# Substitutions in a minibinder against a DsrE family protein

The binder covered a patch of a DsrE family protein where helices, loops and a short stretch of strand meet. The surface was rich in charged side chains, mostly acidic, with an isoleucine, a proline and a tyrosine among them. All structures and outcomes here were computed rather than measured, so every effect on binding is a prediction.

Target sequence: MKKFTFVLLSFCILLFADTEYADPKPSIDNPRQIVFSVTEDSPHALDHILSVANNVLKFYGPEKVEMKIVAYSKGLALLYKRNRTTAVRVDALMQYDVEFVACGNTMRTLNVKKEDLIDGSVIVTAGVVELLESVKAGWIYIKP

Starting binder sequence: SALERIAEQLSEQEIAEAFDILDPLDEEVRRRLGGNPAFEALSLAVRIILARAFRQLRRQEEQQQQ

Modelled complex:
Amino acid sequence: MKKFTFVLLSFCILLFADTEYADPKPSIDNPRQIVFSVTEDSPHALDHILSVANNVLKFYGPEKVEMKIVAYSKGLALLYKRNRTTAVRVDALMQYDVEFVACGNTMRTLNVKKEDLIDGSVIVTAGVVELLESVKAGWIYIKP
Amino acid sequence: SALERIAEQLSEQEIAEAFDILDPLDEEVRRRLGGNPAFEALSLAVRIILARAFRQLRRQEEQQQQ
Repeated sequence: MKKFTFVLLSFCILLFADTEYADPKPSIDNPRQIVFSVTEDSPHALDHILSVANNVLKFYGPEKVEMKIVAYSKGLALLYKRNRTTAVRVDALMQYDVEFVACGNTMRTLNVKKEDLIDGSVIVTAGVVELLESVKAGWIYIKP
Repeated sequence: SALERIAEQLSEQEIAEAFDILDPLDEEVRRRLGGNPAFEALSLAVRIILARAFRQLRRQEEQQQQ
């Protein structure tokens, strides 16, 4: 009876457990560093990356995580000013120091100008190079 | 804002101590209240202000060390 009760309570606790930090734990001195890529422009894809970034931000807090979102190919649309609801969500994340990066080569190919992008967007020559150099610098790459 | 001016006056140690207070508070609110959007928004706003102040102090130290 007591062993069954203990096992059942342990099982219930495991069902409600949340993610624990791996060691070394993140801190303001040693934050998690995450780089995402965005290559698609469907409403679902754009909503998904913004929801993921918000969930990561809420879990860690802005002092324990640094996030960089690199948009290229069709995913450049994440950063268009004309995508009003998307642009509001991007701007809100920028207020928490989430960095949004546009691929300059994609901009040239699509005839997209800097003024077409949300203010605060960072432009690099090649989005994939930004991903590679970020990973080389120790950032963890996640494709949502 | 007043919070930003207060944060600018804090040392790195005082900011770290502030996070030591905020972390268990966030955990307790989540546990007791099942999450609360207004508290979560306030917590994030406080945390970004403190984080920026801490990082600014680190940049100043790097500049002084060349």

The starting binder had three helices. Helix 3 supplied most of the interface, running from target K58 and Y96 across P62 and E63 to the loop carrying I28 and D29. Helix 2 added contacts with target I28, E63 and K64. Each trial was built on the baseline, meaning the best design so far, and compared with it.

## Trial 1: F19L

Binder F19, in helix 2, lay against target I28 and E63 and was replaced by leucine. The variant ranked better and became the baseline. L19 kept the same partners, while binder R55 gained a salt bridge with target E66. A smaller aliphatic side chain apparently sufficed here, and may have let helix 3 settle more favorably.

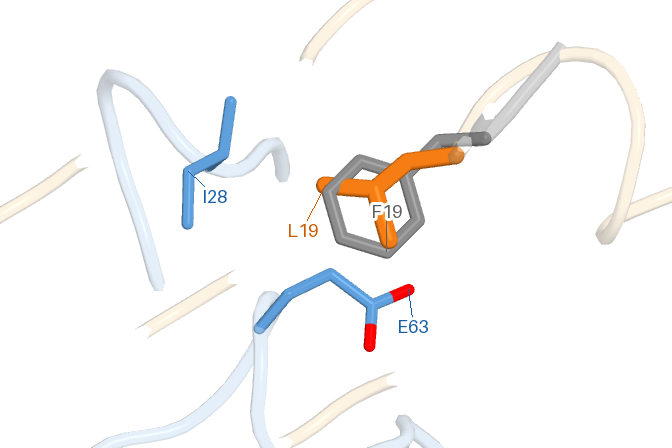
F19L beside target I28 and E63, with the old side chain in gray, the new one in orange and target residues in blue. In every panel, a dashed line is a polar contact in that particular model; the description keeps to bonds found in a majority of the models.

## Trial 2: A16R + I48A + Q63A

Of the binder residues replaced, I48 in helix 3 touched target P62, Y96 and D97, whereas A16 in helix 2 and Q63 in helix 3 had no lasting contact. The combination gave a predicted gain in affinity and was kept.

R16 reached target D29 and formed a salt bridge. A48 still touched P62 and Y96 but no longer D97, and A63 stayed off the target. Binder R55 came to rest against target E66, while binder R52 lost its packing against D97. The new charge pair was a plausible source of the gain, as was reduced bulk at position 48, but neither was tested alone.

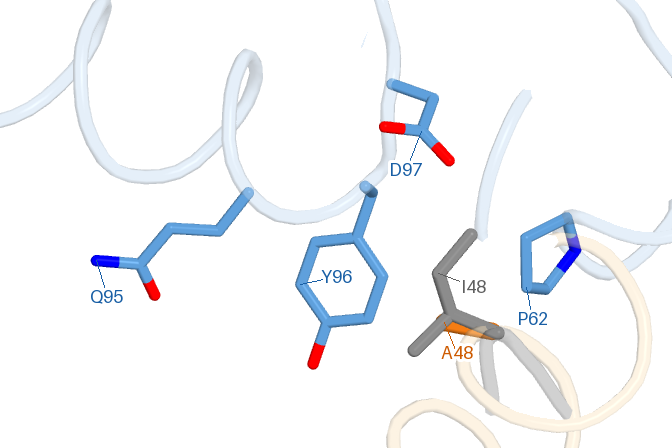
I48A with target P62, Q95, Y96 and D97.

## Trial 3: R52I

Isoleucine replaced binder R52, a helix 3 residue that hydrogen-bonded to the backbone of target Q95 and formed a salt bridge with D97. Predicted affinity was higher, and the substitution was carried forward.

I52 leaned against D97, and binder R55 took over the salt bridge to that aspartate. The bridge between binder D23 and target K64 disappeared. The arginine at 52 was probably dispensable because its neighbor could pair with the same charge, leaving the position free for a less flexible packing residue.

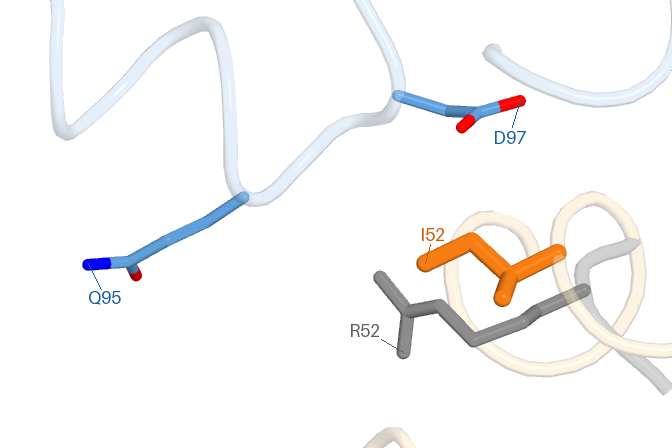
R52I with target Q95 and D97.

## Trial 4: R55G

Binder R55, in helix 3, hydrogen-bonded to the backbone of target P62 and V65, lay against E66, and formed salt bridges with E66 and D97. Changing it to glycine caused a large predicted loss, so the baseline stood.

The variant could not be placed reliably on the target. Arginine can donate hydrogen bonds to backbone carbonyls while pairing with carboxylates, so its removal probably took away a central anchor. Glycine may also have weakened the helix.

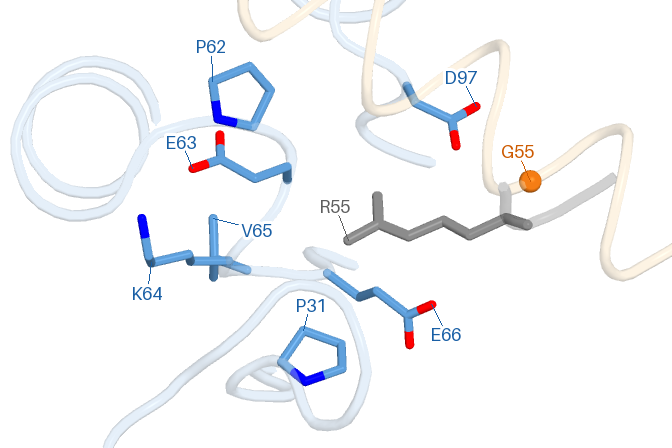
R55G with nearby target residues, including P62, V65, E66 and D97.

## Trial 5: L19P + F54W + R55L

These substitutions replaced binder L19, which touched target I28 and E63; F54 in helix 3, which touched I28 and D29; and R55, with its backbone hydrogen bonds and salt bridges. The variant ranked far worse and was discarded.

No dependable binding arrangement emerged. Leucine cannot make the polar bonds of arginine, which fitted the result for R55G, but proline could also have distorted helix 2. The effect of the tryptophan could not be separated from these.

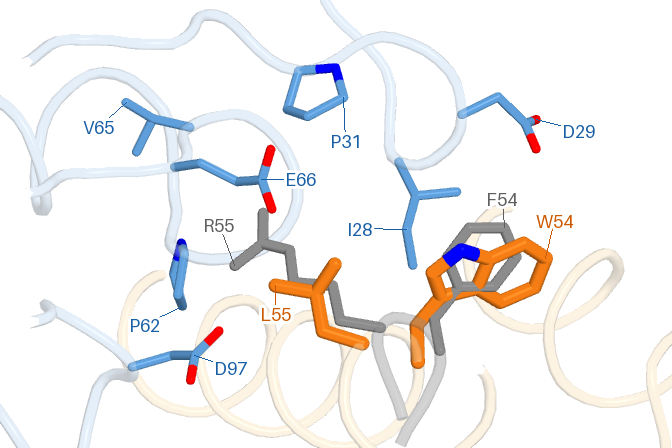
R55L and F54W, with the variant laid onto the earlier design's pose, near target I28, D29, P62, V65, E66 and D97.

## Trial 6: L19Y + A45I

Binder L19, against target I28 and E63, became tyrosine, and A45 in helix 3, which only grazed target Y96, became isoleucine. The pair was expected to reduce affinity sharply and was not kept.

Y19 retained its partners and hydrogen-bonded to the backbone of I28, while I45 rested on Y96. Binder D23 regained its salt bridge with target K64, and binder R30 hydrogen-bonded to the backbone of target F59, but binder R58 lost its bridge to target D29. These mostly added contacts did not explain the size of the loss, though the larger side chains may have strained the fit.

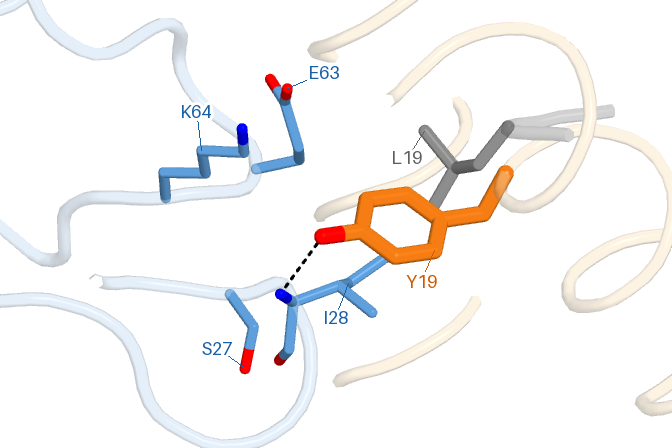
L19Y with target S27, I28, E63 and K64.

## Trial 7: F39Y + L44M

Both substitutions fell in binder helix 3, where F39 had no persistent target contact and L44 touched target P62 and Y96. Together they were expected to enhance affinity, and both entered the baseline.

M44 kept those contacts and extended to target L57 and K58, while Y39 stayed off the interface. Binder R47 also no longer sat close to the like charge of target K64. The flexible, unbranched methionine probably followed this surface better than leucine, although a contribution from Y39 could not be excluded.

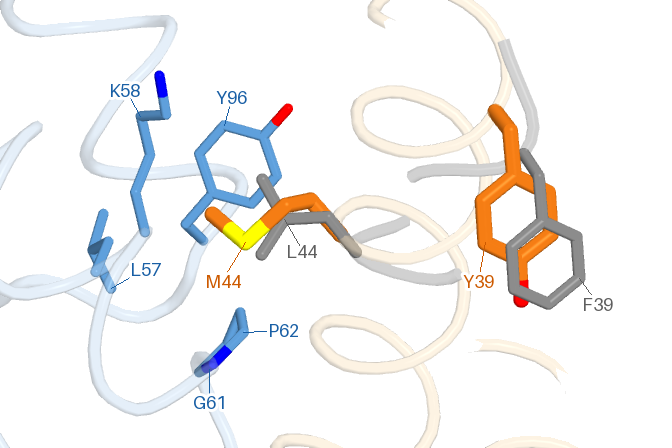
L44M and F39Y, shown with target L57, K58, G61, P62 and Y96.

## Trial 8: L3T + A51Y + F54V

Before substitution, binder L3 in helix 1 touched target Q95, A51 in helix 3 sat against E63, and F54 covered I28 and D29. Predicted affinity was far lower for the variant, which was dropped.

Its position on the target was uncertain. Tyrosine may have been too large for the space at 51, but shrinking L3 and F54 could also have removed useful packing.

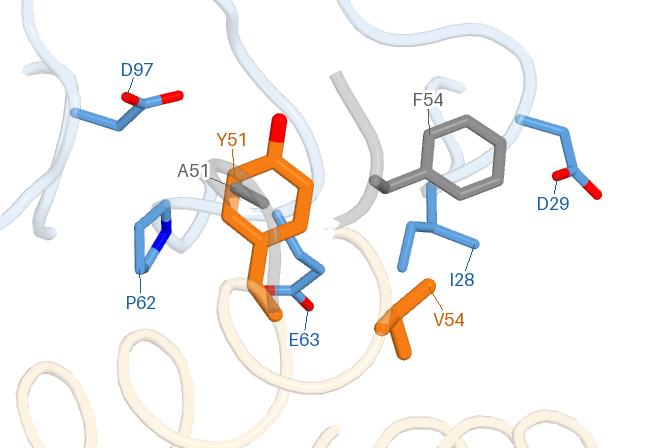
A51Y and F54V with target I28, D29, P62, E63 and D97.

## Trial 9: I15Q + A48L + A51L

Glutamine replaced binder I15, which brushed target I28 from helix 2. Leucines replaced A48, against target P62 and Y96, and A51, against E63. A large predicted loss followed, and the baseline was retained.

Modeling gave no trustworthy complex. Both alanines faced the target, so leucines might have held helix 3 away from it. The polar substitution at 15 could also have contributed.

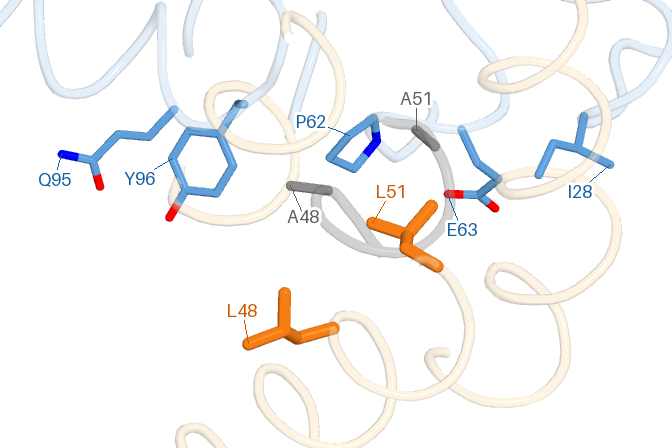
A48L and A51L, with the variant laid onto the earlier design's pose, near target I28, P62, E63, Q95 and Y96.

## Trial 10: D20A + N36S

Binder D20 in helix 2 and N36 in a loop, neither in regular contact with the target, became alanine and serine. The variant ranked about the same and was not adopted. The new residues did not engage the target either, which probably accounted for the neutral result.

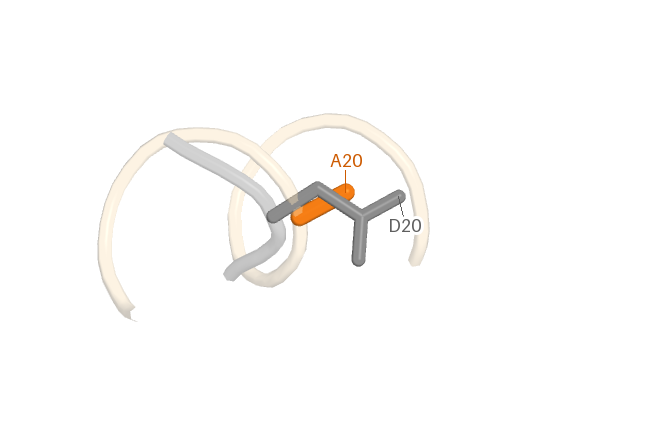
D20A, with no target residue close enough to be drawn.

## Trial 11: R32I + G35D + A45S

This trial changed binder R32 in helix 2 and G35 in the following loop, both off the interface, along with A45, which lightly touched target Y96. The design ranked better and became the baseline.

I32 and D35 made no lasting target contact, and S45 still only skimmed Y96. The contacts did not explain the gain, which may have involved the binder's own conformation or charge.

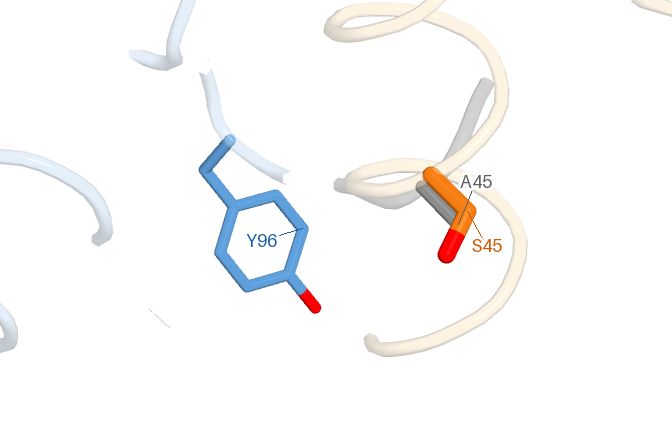
A45S beside target Y96.

## Trial 12: A51I

Binder A51, resting against target E63, was changed to isoleucine. The substitution was expected to reduce affinity greatly and was rejected.

I51 touched target I28 and P62 as well as E63, but binder L19 lost its packing against I28, and binder R47 its packing against E63. The branched side chain probably acted as a wedge, making its own contacts at its neighbors' expense. A tight size limit would also fit the tyrosine and leucine variants of trials 8 and 9.

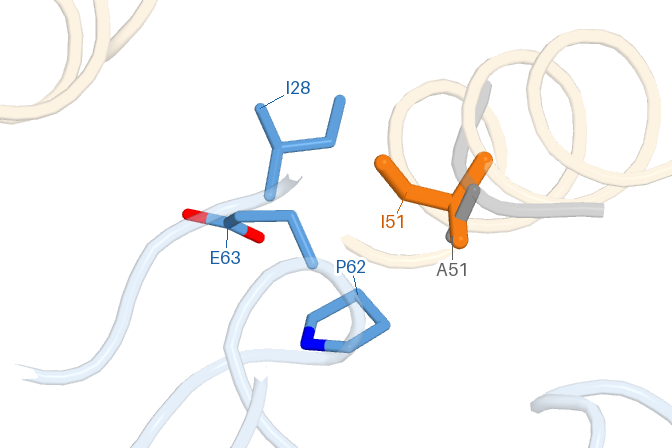
A51I with target I28, P62 and E63.

## Trial 13: D20A

D20A was tried alone, at a binder position that still had no stable partner on the target. Predicted affinity was essentially unchanged, and the baseline kept D20. Alanine also made no contact, suggesting that this charge mattered little.

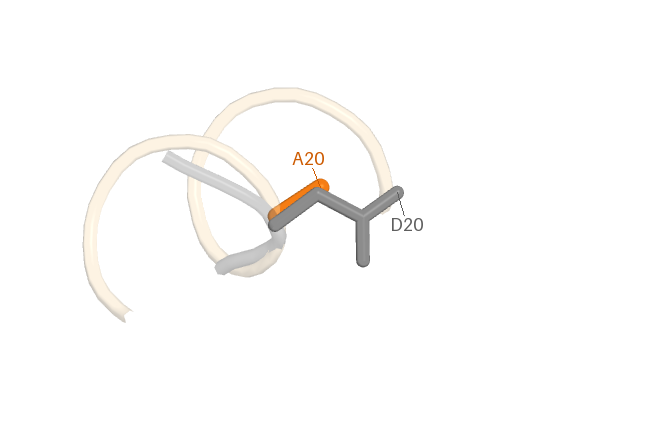
D20A in the binder, with no target residue near enough to show.

## Trial 14: A2I + D20A

D20A was next paired with isoleucine in place of binder A2 in helix 1; neither original residue engaged the target. There was no clear predicted gain or loss, and neither substitution was kept. Both new side chains remained off the interface, so the added hydrophobic bulk apparently had nothing on the target to meet.

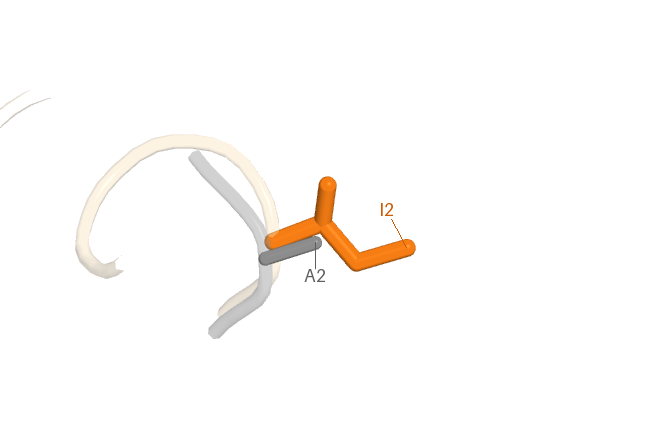
A2I, with no target residue within drawing range.

## Trial 15: D23E + R47W + F54W

Binder D23, in helix 2, sat near the like charge of target E63. In helix 3, R47 lay across target P62 and E63 and formed a salt bridge with the latter, while F54 touched I28. With glutamate at 23 and tryptophans at 47 and 54, the design ranked far worse and was set aside.

E23 had no lasting target contact. W47 kept the packing but could not form the salt bridge, and W54 touched I28 and D29 and hydrogen-bonded to D29. Binder R16 lost its bridge to D29, and binder L19 its contact with E63. Trading charge pairs for bulky rings likely suited this acidic surface poorly, though no single substitution could be blamed.

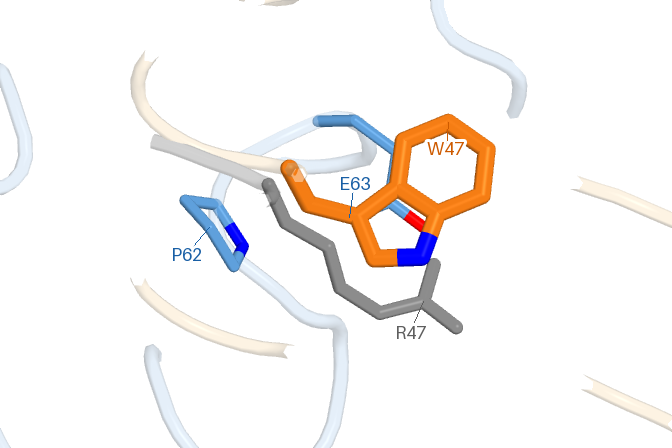
R47W with target P62 and E63.

## Trial 16: Q60E

Glutamate replaced binder Q60, which lay toward the end of helix 3 without a steady target partner. The variant ranked about level with the baseline and was not carried forward. E60 also stayed clear of the target, probably too far away for its charge to matter.

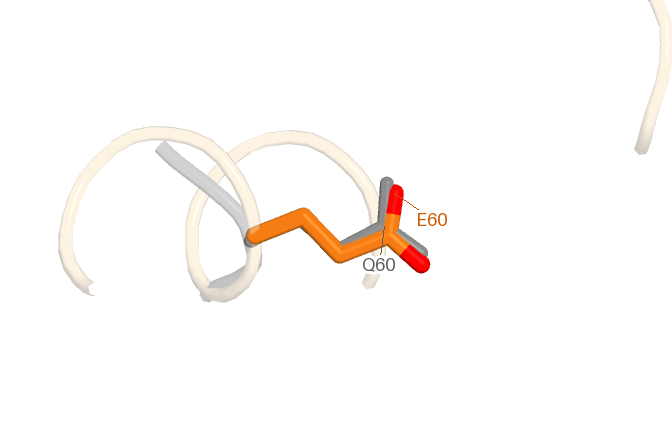
Q60E, with no target residue close enough to appear.

## The final design

The best design came from trial 11 and carried A16R + F19L + R32I + G35D + F39Y + L44M + A45S + I48A + R52I + Q63A. It ranked far better than the starting binder, and its interface was predicted with confidence.

Final binder sequence: SALERIAEQLSEQEIREALDILDPLDEEVRRILGDNPAYEALSMSVRAILAIAFRQLRRQEEAQQQ

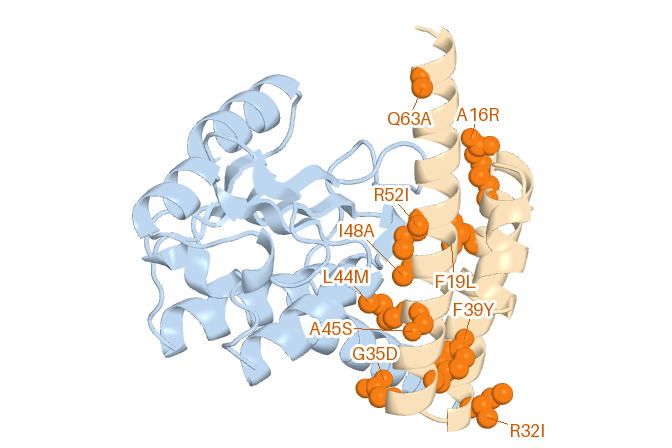
The whole final complex, with the target in pale blue, the binder in pale orange and side chains that differ from the start as orange spheres.

## What this target wants from a binder

The predictions favored arginines facing the target's acidic residues. Binder R55 had the clearest support: in the final model it bridged target E66 and D97 and hydrogen-bonded to the backbone of P62, E63 and V65. Binder R47 paired with target E63, and R16 and R58 with D29.

Around these charges, the favored binder residues were nonpolar: leucine at 19 against target I28 and E63, methionine at 44 across L57, K58, P62 and Y96, isoleucine at 52 against D97, and the original phenylalanine at 54 on I28. Where helix 3 passed over P62, E63 and Y96, the predictions favored alanine at 51 and, on less direct evidence, at 48.

The changes to avoid were removing R55 and enlarging A51. Proline or tyrosine at 19 and tryptophan at 47 or 54 also appeared in large predicted losses, though only alongside other substitutions. Extra contacts did not ensure higher predicted affinity, especially when existing salt bridges or packing were lost in exchange.